# Fitting a nanobody to an RNA 2',3'-cyclic phosphodiesterase

The surface that this nanobody covers is made mostly of loops, with a few residues from neighboring strands, and it mixes charged side chains with aromatic and aliphatic ones. It belongs to our target, an RNA 2',3'-cyclic phosphodiesterase from Bacillaceae.

Target sequence: MAMHYFLALSLPNQIKKILNEWKQQQQLSFQSWVHWEDYHITLAFLGSAPPSSLHTIQQELEKAVYKWKPFSLQLQGLRTFGTSERPRVLWVDVKHSKELFTLQREVHTICEEAGVSLETRPYRPHITVARRWKGQGQLYDLQANEIEELYTASFSAEQLVLFETHPTETPKYKENFKISLHSHSS

Starting nanobody: DVQLVESGGGLVQPGGSLRLSCAASGFTDSLEAMGWFRQAPGKEREFIGAIDVRRGKAWYAYSEKGRFTISRDNSKNTLYLQMNSLRPEDTAVYYCAATEDPGPSVYDLEYWGQGTLVTVSS

A model of the two together, with the target as the first chain:
């Protein structure tokens, strides 16, 4: 009944494996770690949007995809949300991408026009890797936990996916549909 | 470090109105959003809507279009939920929640109130 949906860029398996290998070396005390198959960059959280809105969104995305091209993203190291000493979210940043912000804005418009009210706070692209610090002390010196690939790995953003959330499963996110970005002139 | 206390719940007739309040205290300077959720008996917790603390703009779950209004009084650190045209299916425990996360998210909000019960019954 209350299935939750979100639109995201999926990551290439190479990037997911880099993040997973980094994760397996960590001794940080977070309550939960994201399963490697679930790594993604969210574009829009749709919540429990009704099937008719999801259908309209899919149709409009399929029309719009001919205007979109694959674009490069580069990882930019570990960051946190929450207080830096007791973070709520550990995530990997990406270098600023005009193409990503443009895509997110266009996806946002499609969802709004299909009747889904979306998040209004400024977009902050990221790849969540862990949630809710549970350590006995405070988390200090986040950079001591980084590897070079978290700053240097680049990839092509090529697929937009609607994910379903299955909170009792591992991996948690299932693809409902996906749309490949195309390289072409308009 | 942030405490949220809801009030204003109670028994109301179908078609009636109710205004819920959520008082925030503690280290509220880092909050990015505050929101309302509800949980009806036997159902999952459901997002109602939220407000951008910095910009004052609210957004709502699809299902709550037009009957509910979220507002915030910055001088009192108080979040409001105005509910109109209430129906029996609005019976639930209503929760205030808040986050320091500046971006869109599918994860748990960090701070939660204890909830206030709203019963819509004739």
């Amino acid at each position: 009944m209350a299935m939750h949906y979100f639109l995201a860029l999926s990551l290439p398996n190479q990037i997911k494996k880099i993040l997973n290998e980094w994760k397996q070396q960590q001794q940080l005390s977070f309550q939960s770690w994201v399963h490697w198959e679930d790594y993604h960059i969210t574009l829009a959280f749709l919540g429990s949007a009704p099937p008719s809105s999801l259908h309209t969104i899919q149709q409009e995305l399929e029309k719009a995809v001919y205007k979109w091209k694959p674009f490069s993203l580069q990882l930019q190291g570990l960051r946190t949300f929450g207080t830096s000493e007791r973070p709520r979210v550990l995530w990997v940043d990406v270098k600023h991408s005009k193409e990503l912000f443009t895509l997110q804005r266009e996806v946002h418009t499609i969802c709004e026009e299909a009747g889904v009210s979306l998040e209004t706070r400024p977009y902050r692209p990221h790849i969540t890797v862990a949630r809710r610090w549970k350590g006995q002390g405070q988390l200090y010196d986040l950079q001591a936990n980084e590897i070079e690939e978290l700053y240097t790995a680049s990839f092509s953003a090529e697929q937009l996916v609607l994910f379903e959330t299955h909170p009792t499963e591992t991996p948690k996110y299932k693809e409902n549909f996906k749309i490949s970005l195309h390289s072409h002139s308009s | 470090d942030v405490q949220l206390v809801e009030s204003g719940g109670g028994l109301v007739q179908p078609g009636g109105s109710l205004r819920l309040s959520c008082a925030a205290s503690g280290f509220t300077d880092s909050l990015e959003a505050m929101g309302w959720f509800r949980q009806a008996p036997g159902k999952e917790r459901e997002f109602i809507g939220a407000i951008d603390v910095r910009r004052g703009k609210a957004w709502y779950a699809y299902s709550e279009k037009g009957r509910f209004t979220i507002s915030r009084d910055n001088s009192k650190n108080t979040l409001y939920l105005q509910m109109n045209s209430l129906r029996p299916e609005d019976t639930a425990v209503y929760y205030c929640a808040a986050t320091e996360d500046p971006g869109p998210s599918v994860y748990d909000l960090e701070y939660w109130g204890q909830g206030t019960l709203v019963t819509v019954s004739s």

Residues are numbered sequentially along each chain, without an antibody numbering scheme. All structures and binding outcomes here are predictions, with no experimental measurements behind them. Each variant is built from, and compared with, the best design so far, called the reference. The first reference is the starting nanobody, which cannot be placed on the target with confidence.

## K57→W

Binder K57 lies in CDR2, the second of the three recognition loops, and has no reliably assigned partners. For the binder in complex with the target, K57→W is predicted to be an affinity-reducing change. The variant's placement is also uncertain, so contacts cannot explain the cost of trading a flexible cation for a large ring.

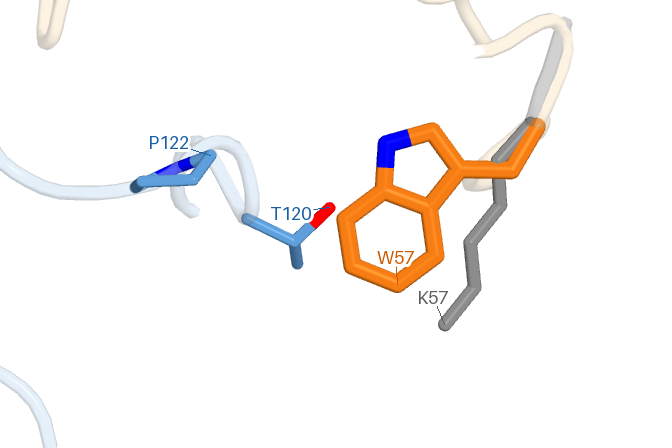
K57→W near target T120 and P122, with the old binder laid onto the new pose, the old side chain gray, the new one orange and target residues blue. Throughout, dashed lines are the polar contacts of just the one model drawn; the text goes by what most predictions agree on, which may be fewer bonds.

## K57→Y/T99→D

This variant puts tyrosine at binder position 57 and an acid at T99 in CDR3, neither of which has known contacts. Swap in the pair and the nanobody ends up a weaker binder in the prediction. No dependable pose emerges, and the effects of the two mutations cannot be separated.

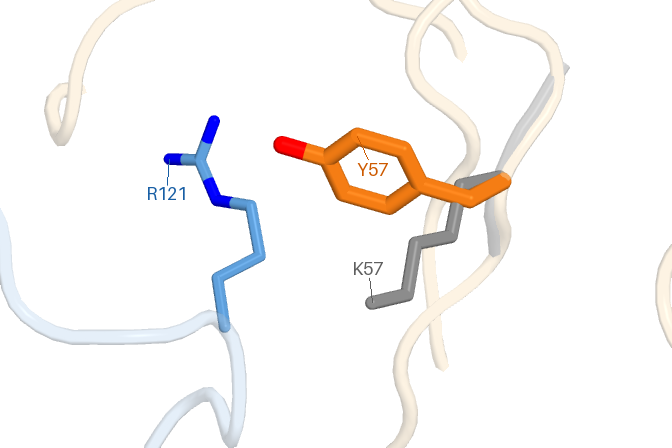
K57→Y near target R121, with the old binder laid onto the new pose.

## K57→P/W59→T

Two CDR2 residues, both without established partners, change together: proline restricts the backbone at 57, and threonine replaces the large ring at 59. In this variant, predicted recognition of the target is poorer. The complex is too uncertain to show why.

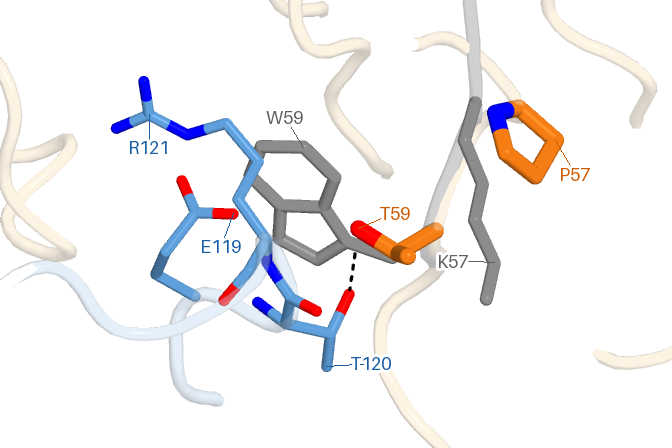
K57→P/W59→T near target E119, T120 and R121, with the old binder laid onto the new pose.

## D52→W

Binder D52, a small CDR2 acid whose contacts are likewise undefined, becomes a bulky aromatic. With D52→W in place, the modelled binder appears to underperform the reference. There is again no trustworthy pose to interpret, and the starting design remains the reference.

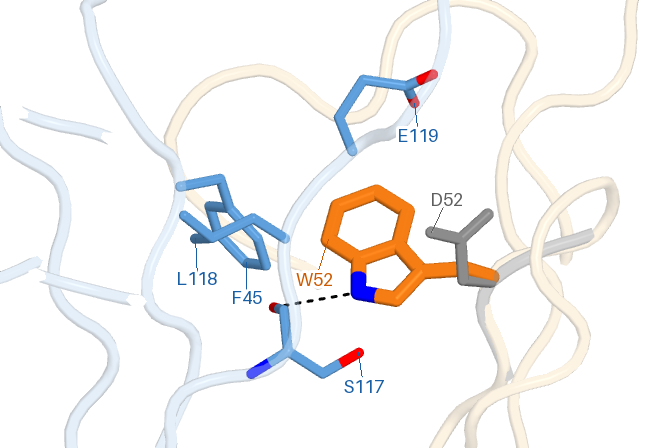
D52→W near target F45, S117, L118 and E119, with the old binder laid onto the new pose.

## E110→D

Binder E110 in CDR3 has no assigned partner, and aspartate keeps its charge while removing a methylene group. For the complex, E110→D is computed to be an affinity-enhancing change. The nanobody now has a credible pose, in which D110 rests against target R88 and forms a salt bridge with it. The shorter acid may hold its carboxylate in a better position, with less flexibility to lose on binding. This variant becomes the reference.

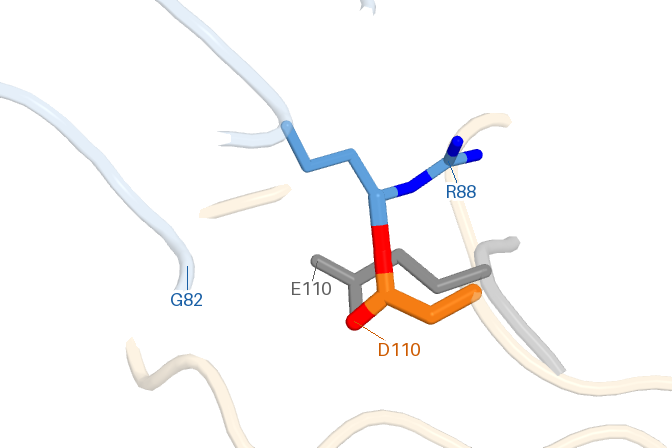
E110→D with target G82 and R88.

## A33→L

Binder A33 in CDR1 sets its methyl group against target R121. Swap in leucine and the nanobody is predicted to end up a far weaker binder. Its placement becomes uncertain again. The surrounding loops, as they stand in this reference, may not accommodate the larger side chain, though no contacts confirm this.

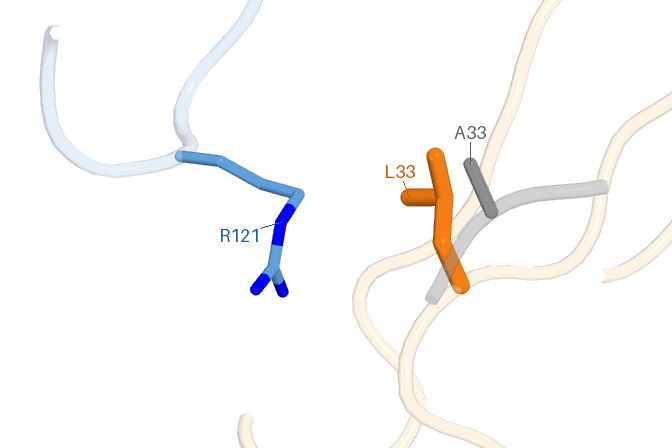
A33→L with target R121.

## D52→W

The same CDR2 mutation is now made in the reference carrying D110, where binder D52 lies against target R121. In this variant, computed recognition of the target is far poorer. The defined pose is lost. Since tryptophan fares badly in both backgrounds, position 52 probably prefers a small side chain, a negative charge, or both.

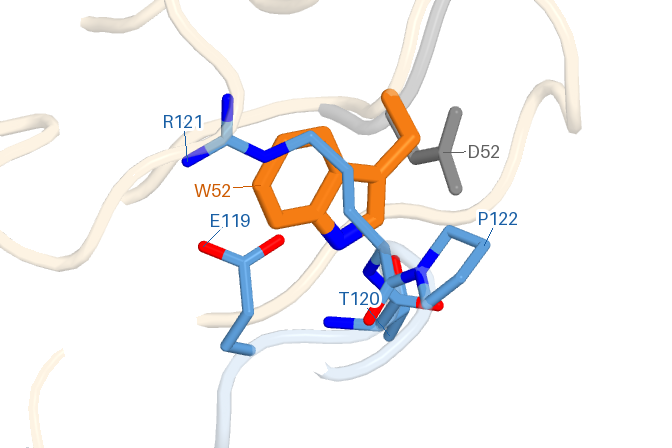
D52→W near target E119, T120, R121 and P122, with the variant laid onto the earlier design's pose.

## G103→L

Binder G103 in CDR3 has no side chain and only grazes target F81, R121 and H126. With leucine in place, the binder is predicted to outbind the reference.

L103 nestles against target F81, V89 and H126, and its backbone forms a hydrogen bond to R121. Elsewhere, binder D108 gains a salt bridge with target R132. The likely benefit is that leucine buries a largely nonpolar patch that glycine leaves uncovered. L103 is carried forward.

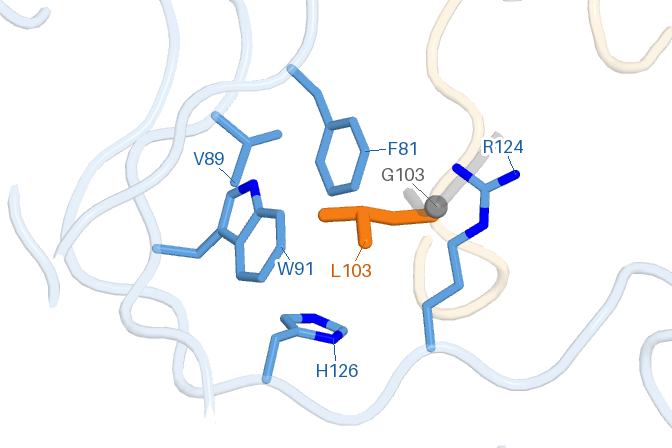
G103→L with target F81, V89, W91, R124 and H126.

## A58→P/P104→V

One proline enters CDR2 and another leaves CDR3. Binder A58 brushes target T120, while P104 leans on target E119. For the binder in complex with the target, the pair is predicted to enhance affinity.

P58 still only brushes T120, but V104 lies against target R88 and makes a backbone hydrogen bond to R121. Binder D52 gains contact with target T120, and L103 reaches target R124 while giving up F81 and its own hydrogen bond to R121. Replacing proline frees a backbone NH and may let CDR3 settle differently, although stiffening CDR2 could also contribute. Both mutations join the reference.

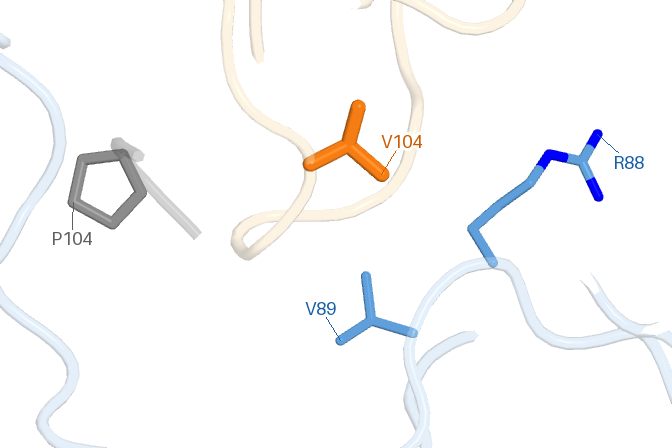
P104→V near target R88 and V89, with the old binder laid onto the new pose.

## P102→S

Binder P102 in CDR3 sits against target F81 and R124, with a backbone hydrogen bond to R121. Swap in serine and the expected result is a weaker binder. S102 makes only glancing contact with F81 and R121. The proline ring probably supplies both nonpolar surface and a useful backbone constraint, so P102 stays.

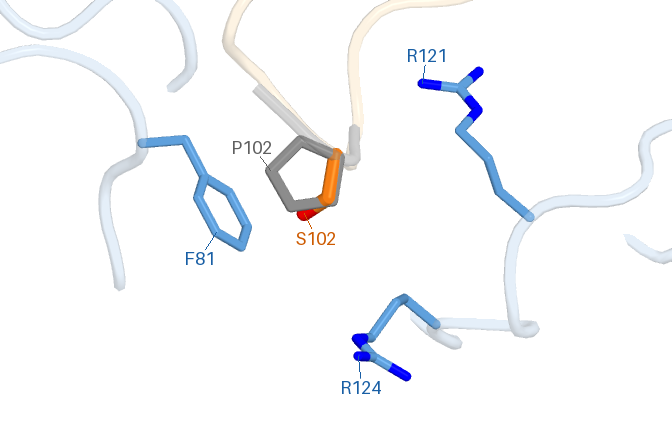
P102→S with target F81, R121 and R124.

## D101→N/Y107→L/D110→P

Three CDR3 residues change at once. Binder D101 contacts target F81 and has a backbone hydrogen bond to R121, Y107 lies against target H4, F45 and G47, and D110 pairs with target R88. In this variant, predicted recognition is far poorer.

No reliable pose remains. Removing two acids beside an arginine-rich surface, losing an aromatic ring and constraining the backbone are all plausible causes, and none is isolated here.

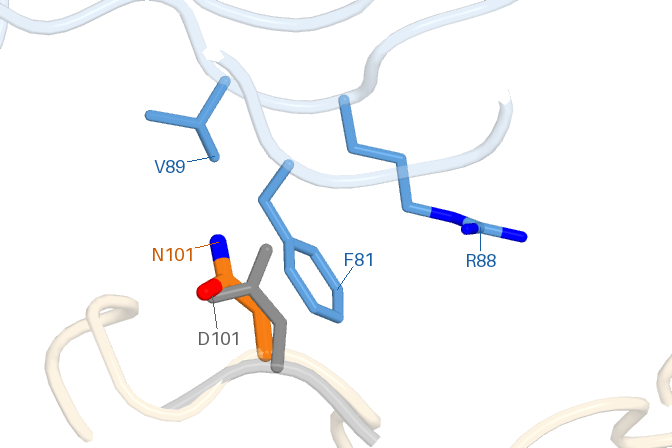
D101→N with target F81, R88 and V89.

## E100→F/D110→Y

Two CDR3 acids become aromatic. Binder E100 skims target F81, and D110 holds the salt bridge to target R88. With both rings in place, the modelled binder appears to underperform the reference by a wide margin.

The pose shifts: F100 lies against R88, while Y110 scarcely reaches target R132. Binder D101 loses target F81, V104 loses R88, and binder R54 comes close to the like charge of target R124. Aromatic contact seems a poor substitute for charge pairing here, though either mutation could drive the shift. The reference is unchanged.

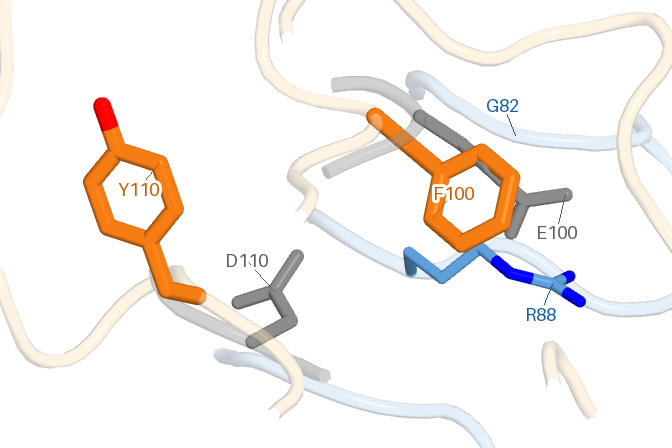
E100→F/D110→Y near target G82 and R88, with the old binder laid onto the new pose.

## E32→D

Binder E32 in CDR1 makes only marginal contact with target R121. For the complex, shortening it to aspartate is predicted to be an affinity-enhancing change. D32 forms a salt bridge with R121, and binder D110 gains one with target R132. Because the net charge is the same, the gain probably comes from where the carboxylate sits. D32 is kept.

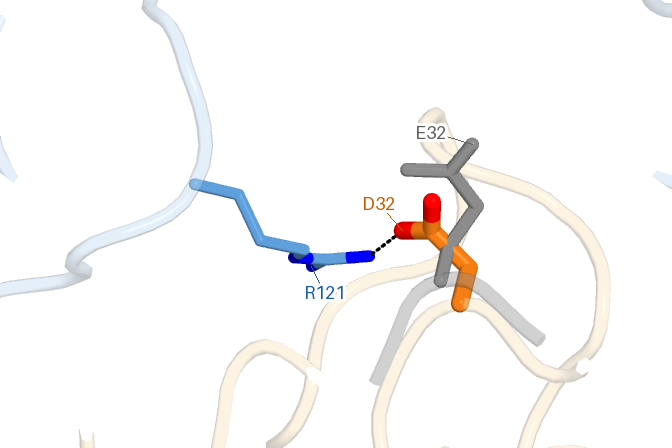
E32→D with target R121.

## A33→D

Next to D32, binder A33 still rests against target R121. Swap in aspartate and the nanobody is computed to end up a far weaker binder. It can no longer be placed with confidence. A nearby arginine does not guarantee a salt bridge: this position may call for nonpolar contact, and a carboxylate could be costly to bury or be repelled by D32.

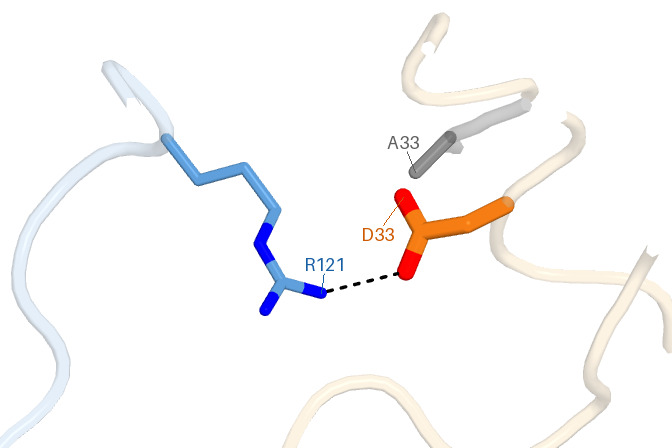
A33→D with target R121.

## L103→G

This mutation restores the original glycine in CDR3, where binder L103 now contacts target V89, W91, R124 and H126. In this variant, modelled recognition of the target is poorer. G103 merely grazes target F81, and neighboring P102 loses its packing against that ring. The reversal supports the inference that leucine covers a nonpolar patch, and suggests that it also steadies the loop. L103 stays.

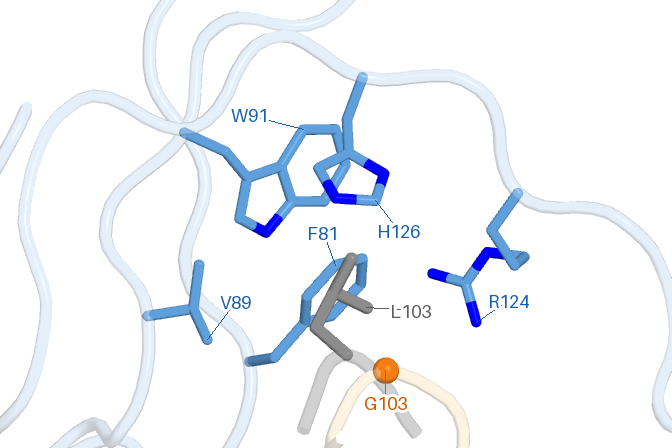
L103→G with target F81, V89, W91, R124 and H126.

## W59→R/D101→W

Binder W59 in CDR2 spreads across target L118, E119 and T120, while D101 in CDR3 touches target F81. With arginine at 59 and tryptophan at 101, the binder is predicted to fall far short of the reference.

The pose becomes unreliable. Arginine replaces a broad ring with positive charge near an already basic surface, and tryptophan may crowd CDR3. Either could account for the loss, and neither is kept.

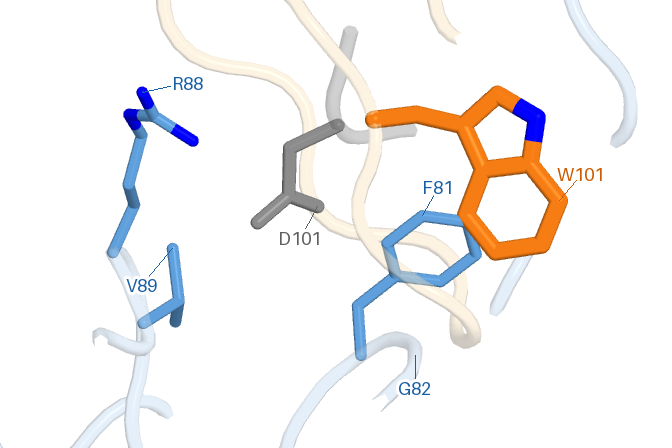
D101→W near target F81, G82, R88 and V89, with the variant laid onto the earlier design's pose.

## A33→L/E100→D/S105→P

Binder A33 rests against target R121. In CDR3, E100 is at the edge of contact with target R88, as is S105 with R121. For the binder in complex with the target, the three mutations together are predicted to enhance affinity.

L33 keeps the contact with R121, D100 forms a salt bridge with R88, and P105 lightly touches target R121 and R131. Binder V106 gains target F45, while Y107 loses target H4. The new salt bridge and a stiffer CDR3 are plausible contributors, but no single mutation can take the credit. A33→L alone is strongly unfavorable in an earlier reference, so its effect appears to depend on the residues around it. All three are carried forward.

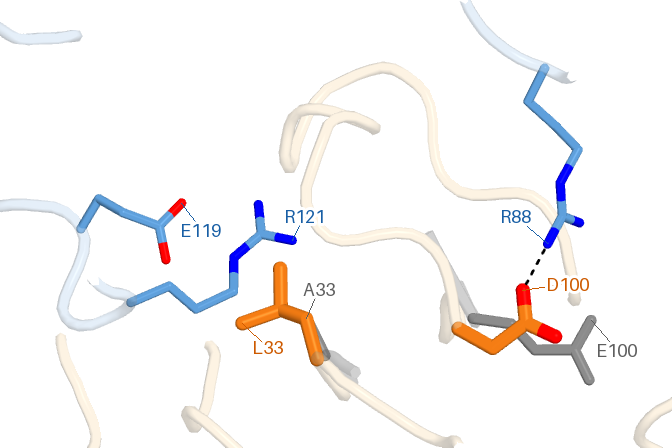
A33→L/E100→D with target R88, E119 and R121.

## The resulting design and the target's preferences

The best design overall carries E32→D/A33→L/A58→P/E100→D/G103→L/P104→V/S105→P/E110→D. It has a confidently modelled interface and is predicted to bind far better than the starting nanobody.

Final sequence: DVQLVESGGGLVQPGGSLRLSCAASGFTDSLDLMGWFRQAPGKEREFIGAIDVRRGKPWYAYSEKGRFTISRDNSKNTLYLQMNSLRPEDTAVYYCAATDDPLVPVYDLDYWGQGTLVTVSS

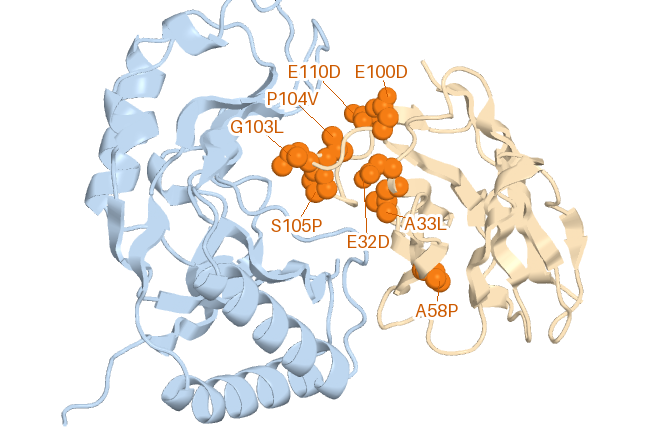
The whole final complex, with the target pale blue, the binder pale orange and side chains that differ from the start shown as orange spheres.

The predictions favor short acids facing the target's arginines. Binder D32 pairs with target R121, D100 with R88, D108 with R131 and R132, and D110 with R88 and R132. Aspartate outperforms glutamate as a single mutation at 32 and 110, whereas at 100 it is tested only in combination.

They also favor nonpolar side chains in the middle of CDR3. Binder P102 meets target F81 and R124, L103 covers V89, W91 and H126, and V104 lies along R88 with a backbone hydrogen bond to R121. Binder V106 and the ring of Y107 share target F45.

In CDR2, the predictions favor keeping the small acid D52 against target T120 and R121, K57 beside T120, and the aromatic W59 across S117 to T120. The framework extends the interface, with binder E44 at target M1, Y60 at S117 and Y62 at P50 and G115, although these positions are untested.

The changes they disfavor are tryptophan at binder position 52, aromatics at 57, aspartate at 33, serine at 102, glycine at 103, and combinations that remove W59 or the CDR3 acids. Position 33 appears to suit a nonpolar side chain against target R121, with the acceptable size depending on the rest of the binder.